The target was the small ribosomal subunit protein bS6, with this sequence: MFDDIPCAIIPESFKSTIVFREDTSIAVKEKQTKAVTELLASRVEPVRNYELVIIFRPELTKEKVDAGVEHVTKTVKERGGNITSVEPWGKRKLAYPIKHQAEGIYNLIKFTAGSQVTKKLNADLRISEDVLRHLIVKIED

The starting design was a 92-residue minibinder with three helices: SEEYKYRIYDNAFYAADQGVKEVLGDEPVDEDELQEFRQIAYRLAMALFKAAMRAKGVKDPAKILALYRELEEKLMEAVKELIKEEIRRRRQ

Predicted starting complex, target first:
């Protein structure tokens, strides 16, 4: 937990919200600006762990949602990646409306792949009429 | 399951978009760069919330969600400010 983000980059406005037991000295020795830069710099490795969150339009049938998920998993596999898991989260209320929708069908897809795969997935999902929103996140480990 | 995670996803996405708007206004933003800021915002929000869970010793799922609801606004404000700092750094 503390190893995921150095204490030194936590904004002062947020530190009062978190009570750190005497552990604050453990993380403070590092240079703050470099720590944030290192957290953000992650594009060098050819194969990486990713999570993709897809929000589909709420009116889609299960068949159309499954087809959209299959398109993603097929694209990953065809380009040398591997699917770790596909986790349907179901229809849920959006925290903020997207394209006038108050709900969406959430799916989490975990996979390993190279950056060319994530670029292809971003392009495909950006133009899909079935997808309200998507995000691919690189996972450190 | 991890109920708080999908709310962090939505809120971080919004925080990134608001941070971009506050620094860049109506200037066009490359879609790939906007997605990168959204990814960064999500990673920051998750890391900060995990730090909060650790600091408070919270492991029970019901208590985790309650903690997130308690911290939600401050967490997203912190994330937004970090995103704004990163935008300014890149635009120098």
């Amino acid at each position: 937990m503390f190893d995921d983000i150095p204490c030194a980059i936590i904004p002062e406005s947020f530190k009062s919200t978190i009570v750190f037991r005497e552990d604050t000295s453990i993380a403070v020795k590092e240079k703050q600006t470099k720590a944030v830069t290192e957290l953000l710099a992650s594009r060098v490795e050819p194969v990486r762990n990713y999570e993709l969150v897809i929000i589909f339009r709420p009116e889609l049938t299960k068949e159309k949602v499954d087809a959209g998920v299959e398109h993603v998993t097929k694209t990953v596999k065809e380009r040398g990646g591997n699917i770790t898991s596909v986790e349907p989260w179901g229809k849920r209320k959006l925290a903020y409306p997207i394209k006038h929708q108050a709900e969406g069908i959430y799916n989490l897809i975990k996979f390993t792949a190279g950056s060319q795969v994530t670029k292809k997935l971003n392009a495909d999902l950006r133009i899909s009429e079935d997808v309200l929103r998507h995000l691919i996140v690189k996972i450190e480990d | 399951s991890e109920e708080y995670k999908y709310r962090i996803y939505d809120n971080a996405f919004y925080a990134a978009d608001q941070g971009v708007k506050e620094v860049l206004g109506d200037e066009p933003v490359d879609e790939d760069e906007l997605q990168e800021f959204r990814q960064i915002a999500y990673r920051l929000a998750m890391a900060l919330f995990k730090a909060a869970m650790r600091a408070k010793g919270v492991k029970d799922p019901a208590k985790i969600l309650a903690l997130y609801r308690e911290l939600e606004e401050k967490l997203m404000e912190a994330v937004k400010e970090l995103i704004k700092e990163e935008i300014r750094r890149r635009r120098q």

All the structures here were modelled, so take every effect on binding as a prediction rather than a measurement.

Let's begin with the site. The binder's first helix lay across the target's strands, meeting V53, I55, W89 and Y106 and reaching a loop at A95 and Y96. The second helix ran past target residues H134 to E140 and on to I5, I10 and F14, while the third met the target's P11, F14 and T17. Each variant was made from, and compared with, the best design so far, which we'll call the working design.

## Variant 1: D32I+I40M

The binder's D32 formed a salt bridge with target R126, while its I40 had no steady partner. With both swapped, predicted affinity fell. Neither new side chain held a contact, and binder Q35 lost its hydrogen bond to the backbone of target H134. Losing those polar links probably explained the drop.

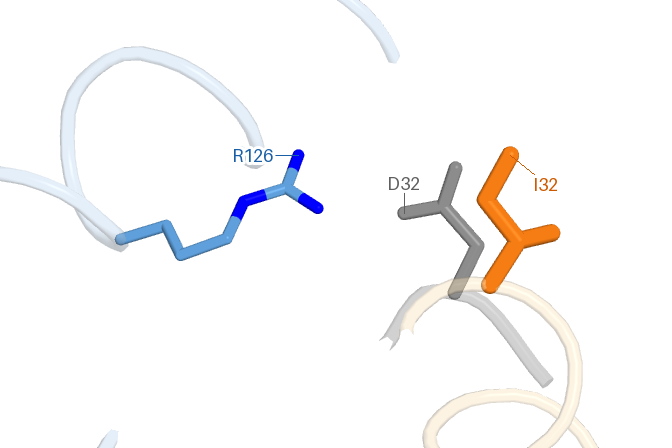
D32I beside target R126, with the old side chain in gray, the new one in orange and the target in blue. The close-ups each come from a single predicted structure, whose polar contacts are dashed; the text goes by what most predictions agree on, which may be fewer bonds.

## Variant 2: Y14D+I40D

Here aspartates replaced binder Y14, which rested against target Y96, and the binder's unengaged I40. Computed binding went down. The variant could not be placed reliably on the target, so we can only suspect that lost aromatic packing or added negative charge was responsible.

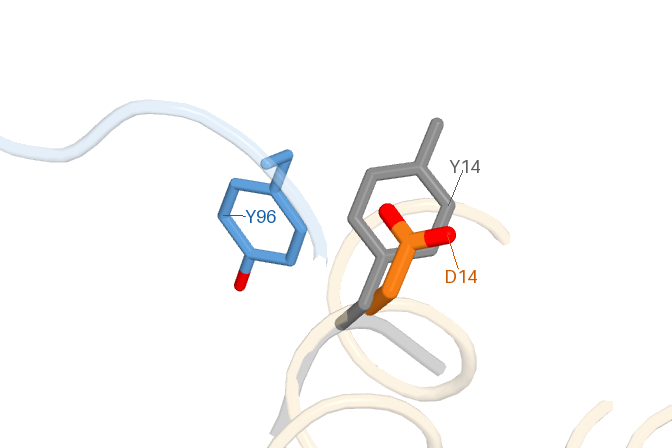
Y14D next to the target's Y96.

## Variant 3: Y42L+L48F+K50N

On the binder's second helix, Y42 touched target V137, L48 nestled among target I5, I10 and F14, and K50 grazed target M1. Swapping all three was predicted to impair binding. No dependable pose emerged. Reshaping two packing residues may have spoiled the fit, though no single swap could be blamed.

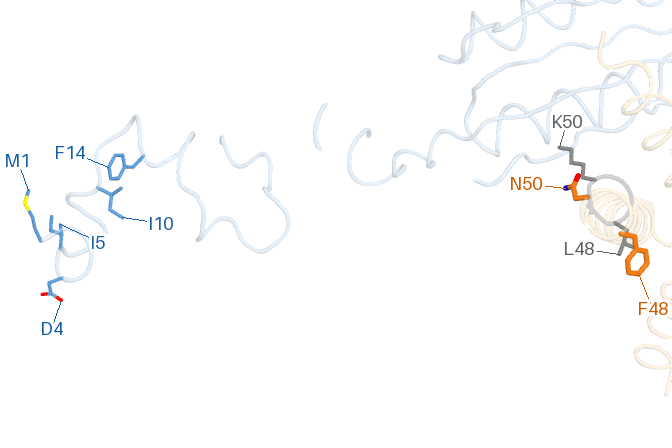
L48F+K50N with target M1, D4, I5, I10 and F14.

## Variant 4: D10L+R43E

Now consider two well-connected binder residues. D10 hydrogen-bonded to the target's A95 backbone and to its Y106, and formed a salt bridge with its R133. R43 lay against target V137 and paired with target E140. Predicted affinity fell sharply, and the binder's placement became uncertain. Leucine's side chain cannot hydrogen-bond, and glutamate could repel E140, so both swaps were plausible culprits.

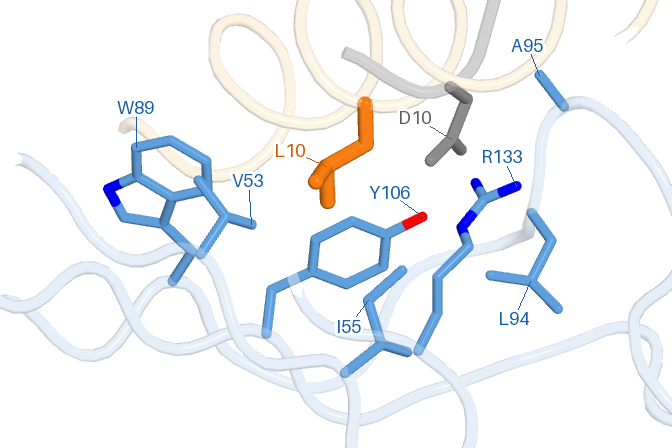
D10L, laid onto the earlier design's pose, near target A95, Y106 and R133.

## Variant 5: Y9R+Q39N+A47L

Binder Y9 covered a hydrophobic patch of target V53, I55 and L135. The binder's Q39 and A47 touched target V137 and I5, respectively. After these swaps, computed binding went down steeply. There was no trustworthy pose to inspect, but placing a charge on that greasy patch was one likely cost.

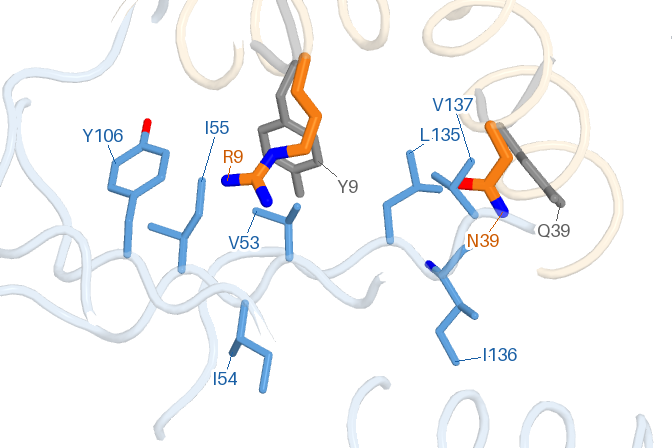
Y9R+Q39N, laid onto the earlier design's pose, with target V53, I55, L135 and V137.

## Variant 6: D10R+Q35R

Arginines replaced binder D10, the partner of target A95, Y106 and R133, and binder Q35, which bonded to the target's H134 backbone. The pair was expected to hurt binding. Its contacts could not be established, although two long, positive side chains near target R133 might have brought both crowding and repulsion.

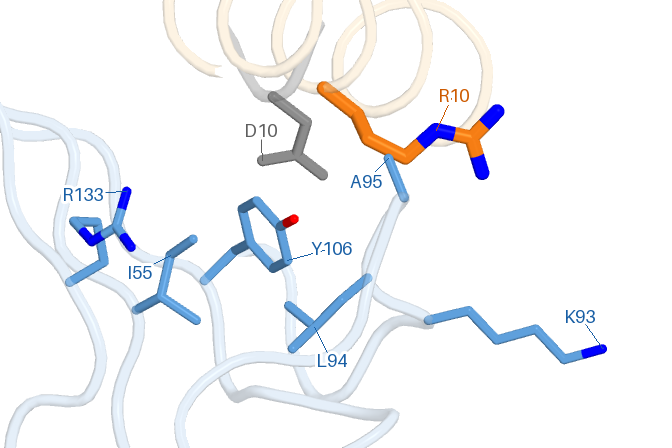
D10R among target K93, A95, Y106 and R133.

## Variant 7: R43P+A51L

Binder R43, with its links to target V137 and E140, became proline, and binder A51, which brushed target I18, became leucine. Predicted affinity was lower, with no convincing pose. Proline cannot form the salt bridge and tends to disrupt helices, which offered a likely explanation without clearing the leucine.

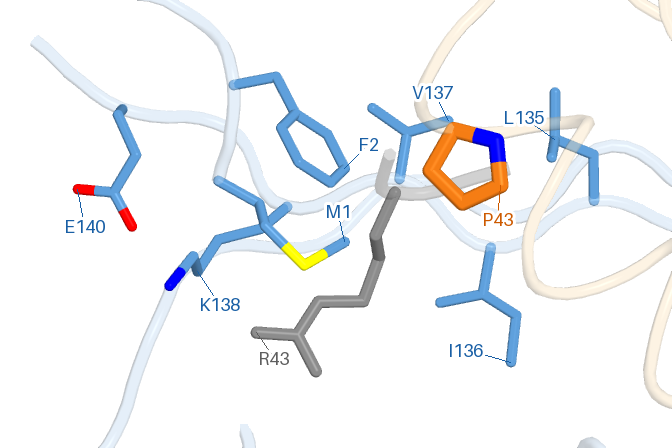
R43P in the neighbourhood of target V137, K138 and E140.

## Variant 8: L71T

On the third helix, binder L71 leaned on target T17. With threonine there, predicted affinity was essentially unchanged, so the starting sequence remained the working design. The threonine made no lasting contact, the pose shifted, and binder Q39 moved from target V137 to L135. The T17 contact therefore seemed dispensable.

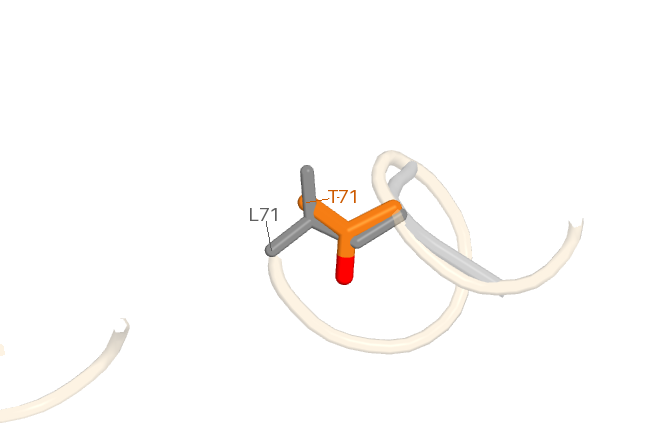
L71T, with the old binder laid onto the new pose and no target residue close enough to draw.

## Variant 9: F13I+Q18M

Back on the first helix, binder F13 sat against target R133 and L135, while binder Q18 had no regular contact. Predicted affinity rose, and this became the working design. Isoleucine kept both of the ring's partners, and methionine stayed unengaged. Binder Q39 traded target V137 for L135 and gained a hydrogen bond to the target's I136 backbone. The smaller residue at position 13 may have let the helices settle, but the swaps were not tested separately.

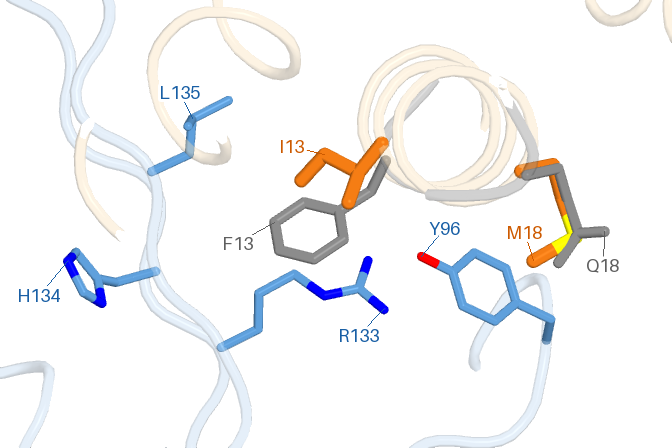
F13I+Q18M with target Y96, R133, H134 and L135.

## Variant 10: D10N

In the working design, binder D10 still touched and hydrogen-bonded to target A95 and Y106, but lacked its earlier salt bridge. What did its neutral counterpart do? Computed binding went up substantially, and the swap was kept.

N10 retained the Y106 bond and the packing against A95, while its backbone partner became target K93. Elsewhere, binder K5 paired with target E87, and binder D17 and R38 reached target Y96, although binder I13 and Y14 lost packing. The likely lesson was that this spot suited a small hydrogen-bonding group without the cost of burying a charge.

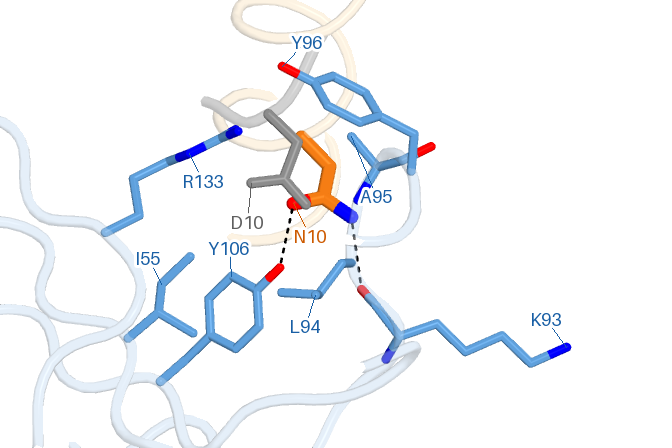
D10N surrounded by target K93, A95, Y96, Y106 and R133.

## Variant 11: I13F+A51E+A78K

By now binder I13 only skimmed target Y96, R133 and L135. Binder A51 just reached target I18, and binder A78 fitted against target P11 and F14. These swaps were predicted to impair binding severely, and left no reliable pose. Charges beside hydrophobic residues may have been costly, as may the return of phenylalanine.

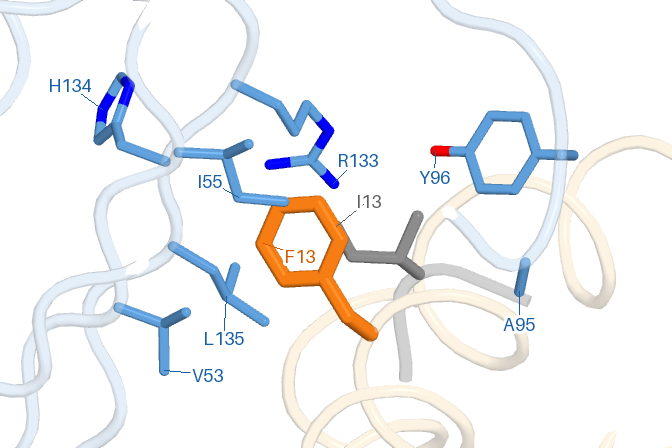
I13F near target Y96, R133 and L135.

## Variant 12: N10D+Q35E+Y42W

All three binder residues made hydrogen bonds: N10 to target K93 and Y106, Q35 to target H134, and Y42 to target E51. Predicted affinity was far lower after the swaps. D10 returned to the target's A95 backbone, E35 turned to target N122 and R126, and W42 touched target F2 and V137 without the E51 bond. Undoing D10N probably contributed, and even a new salt bridge to R126 did not make up the losses.

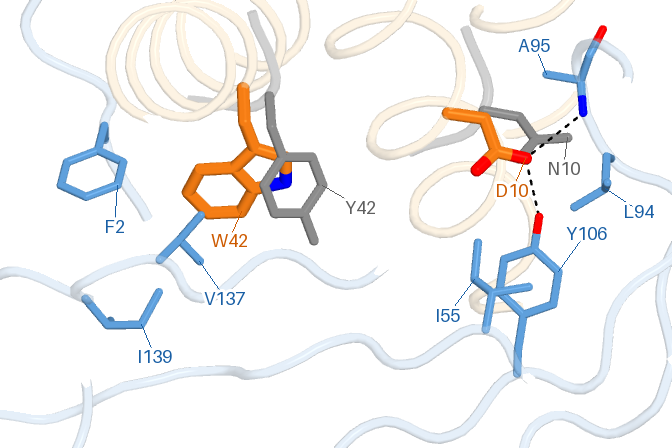
N10D+Y42W with target F2, A95, Y106 and V137.

## Variant 13: E3Q+R54K+Y68M

Binder E3 formed a salt bridge with target R92, whereas binder R54 and Y68 had no steady partners. Together, the swaps were predicted to improve binding, and all were carried forward. Q3 held R92 through a hydrogen bond, K54 paired with target D4, and M68 remained unengaged. Binder S1 and E2 also bonded to target E87, which lost its bridge to binder K5. New links at either end of the site may have supplied the gain.

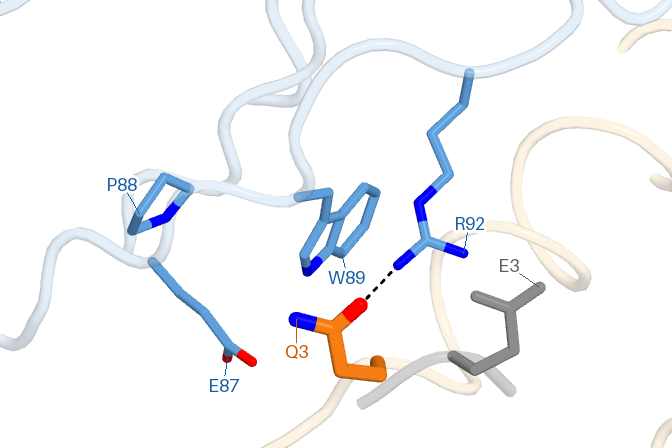
E3Q alongside target E87, P88, W89 and R92.

## Variant 14: N10R+R43A

Binder N10 was bonded to target K93 and Y106, and binder R43 engaged the target's L39 backbone, V137 and E140. Replacing both sent computed binding down a long way. In a shifted pose, R10 merely rested on target L94 and A95, while A43 hardly reached target T17. The binder's first three residues also lost their hydrogen bonds, suggesting that the replaced side chains had helped hold it in place.

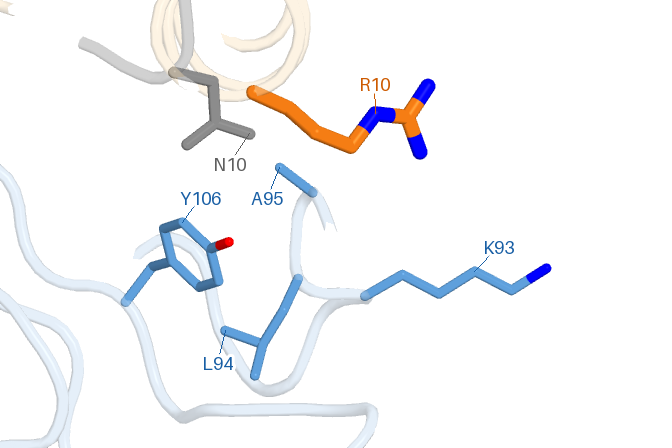
N10R beside target K93, L94, A95 and Y106.

## Variant 15: Q39I+A55L

Binder Q39 touched target L135 and V137 and bonded to the I136 backbone, while binder A55 met target I18 and V19. Computed binding held about level, and the working design stayed. I39 kept the packing without the hydrogen bond, and L55 had no persistent contact. A new salt bridge from binder E31 to target R126 may have offset those losses.

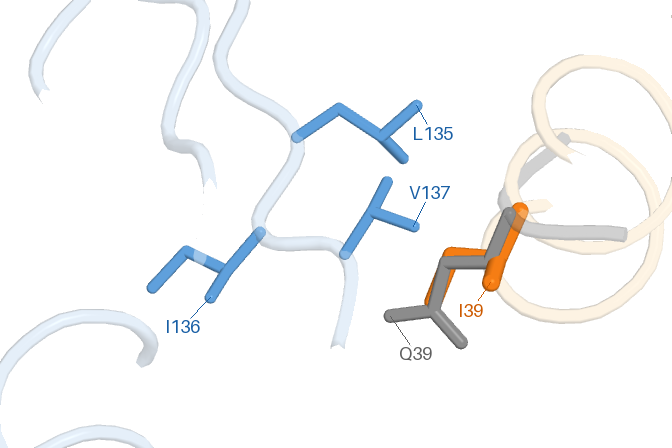
Q39I against target L135, I136 and V137.

## Variant 16: Q3D+A78E

Acidic residues replaced binder Q3, which bonded to target R92, and binder A78, which lay against target P11 and F14. Predicted affinity fell a great deal. Yet D3 formed a salt bridge with R92, and E78 kept its packing and bonded to target S13. Those contacts did not explain the fall. The pose shifted and binder S1 and E2 released target E87, which may have mattered more.

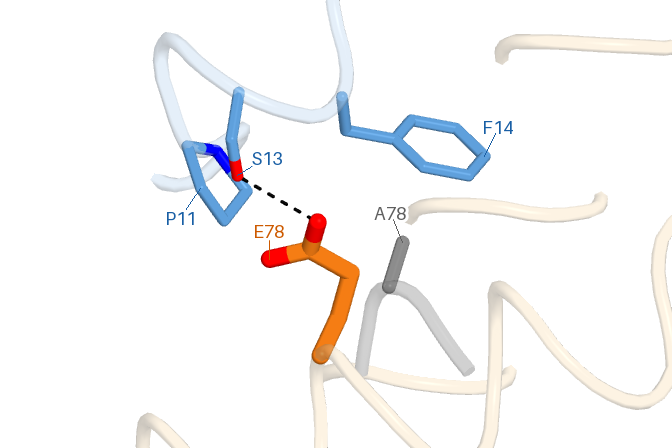
A78E with target P11, S13 and F14.

## The resulting design and its lessons

The best design overall was variant 13, carrying E3Q+D10N+F13I+Q18M+R54K+Y68M. Its interface was modelled with confidence, and its predicted affinity was far higher than at the start.

Here is its sequence: SEQYKYRIYNNAIYAADMGVKEVLGDEPVDEDELQEFRQIAYRLAMALFKAAMKAKGVKDPAKILALMRELEEKLMEAVKELIKEEIRRRRQ

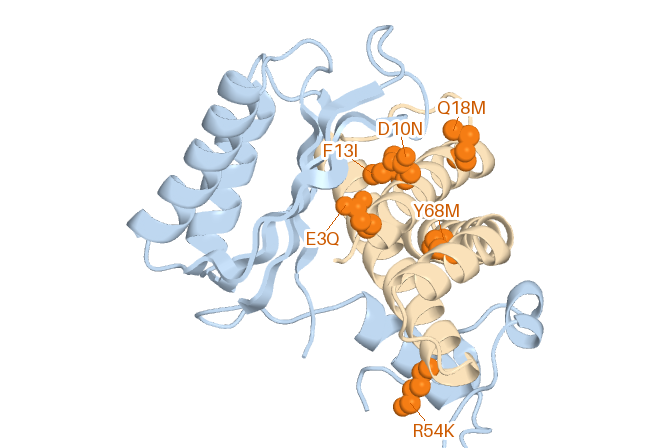
The whole final complex, with the target in pale blue, the binder in pale orange and side chains that differ from the start as orange spheres.

So what did this target want? Most clearly, the predictions favored a small, neutral hydrogen-bonding residue at binder position 10, with asparagine reaching the target's K93 backbone and Y106. Nearby, the favored design kept aromatic Y6 and Y9 over the target's strands. Isoleucine at 13, glutamine at 3 and lysine at 54 were favored too, though only within combined swaps.

On the second helix, the favored design retained polar Q35 for the target's H134 backbone, Y42 for target E51 and V137, and positive R43 for target E140. Hydrophobic L48 and small A78 covered the patch around target F14. Binder positions 39 and 71 appeared more tolerant.

Mostly on evidence from combined swaps, the predictions argued against charge or bulk at position 10, proline in the second helix, and stripping away the salt bridges at 32 and 43. They also favored keeping binder positions 9 and 78 uncharged, where they faced the target's hydrophobic patches.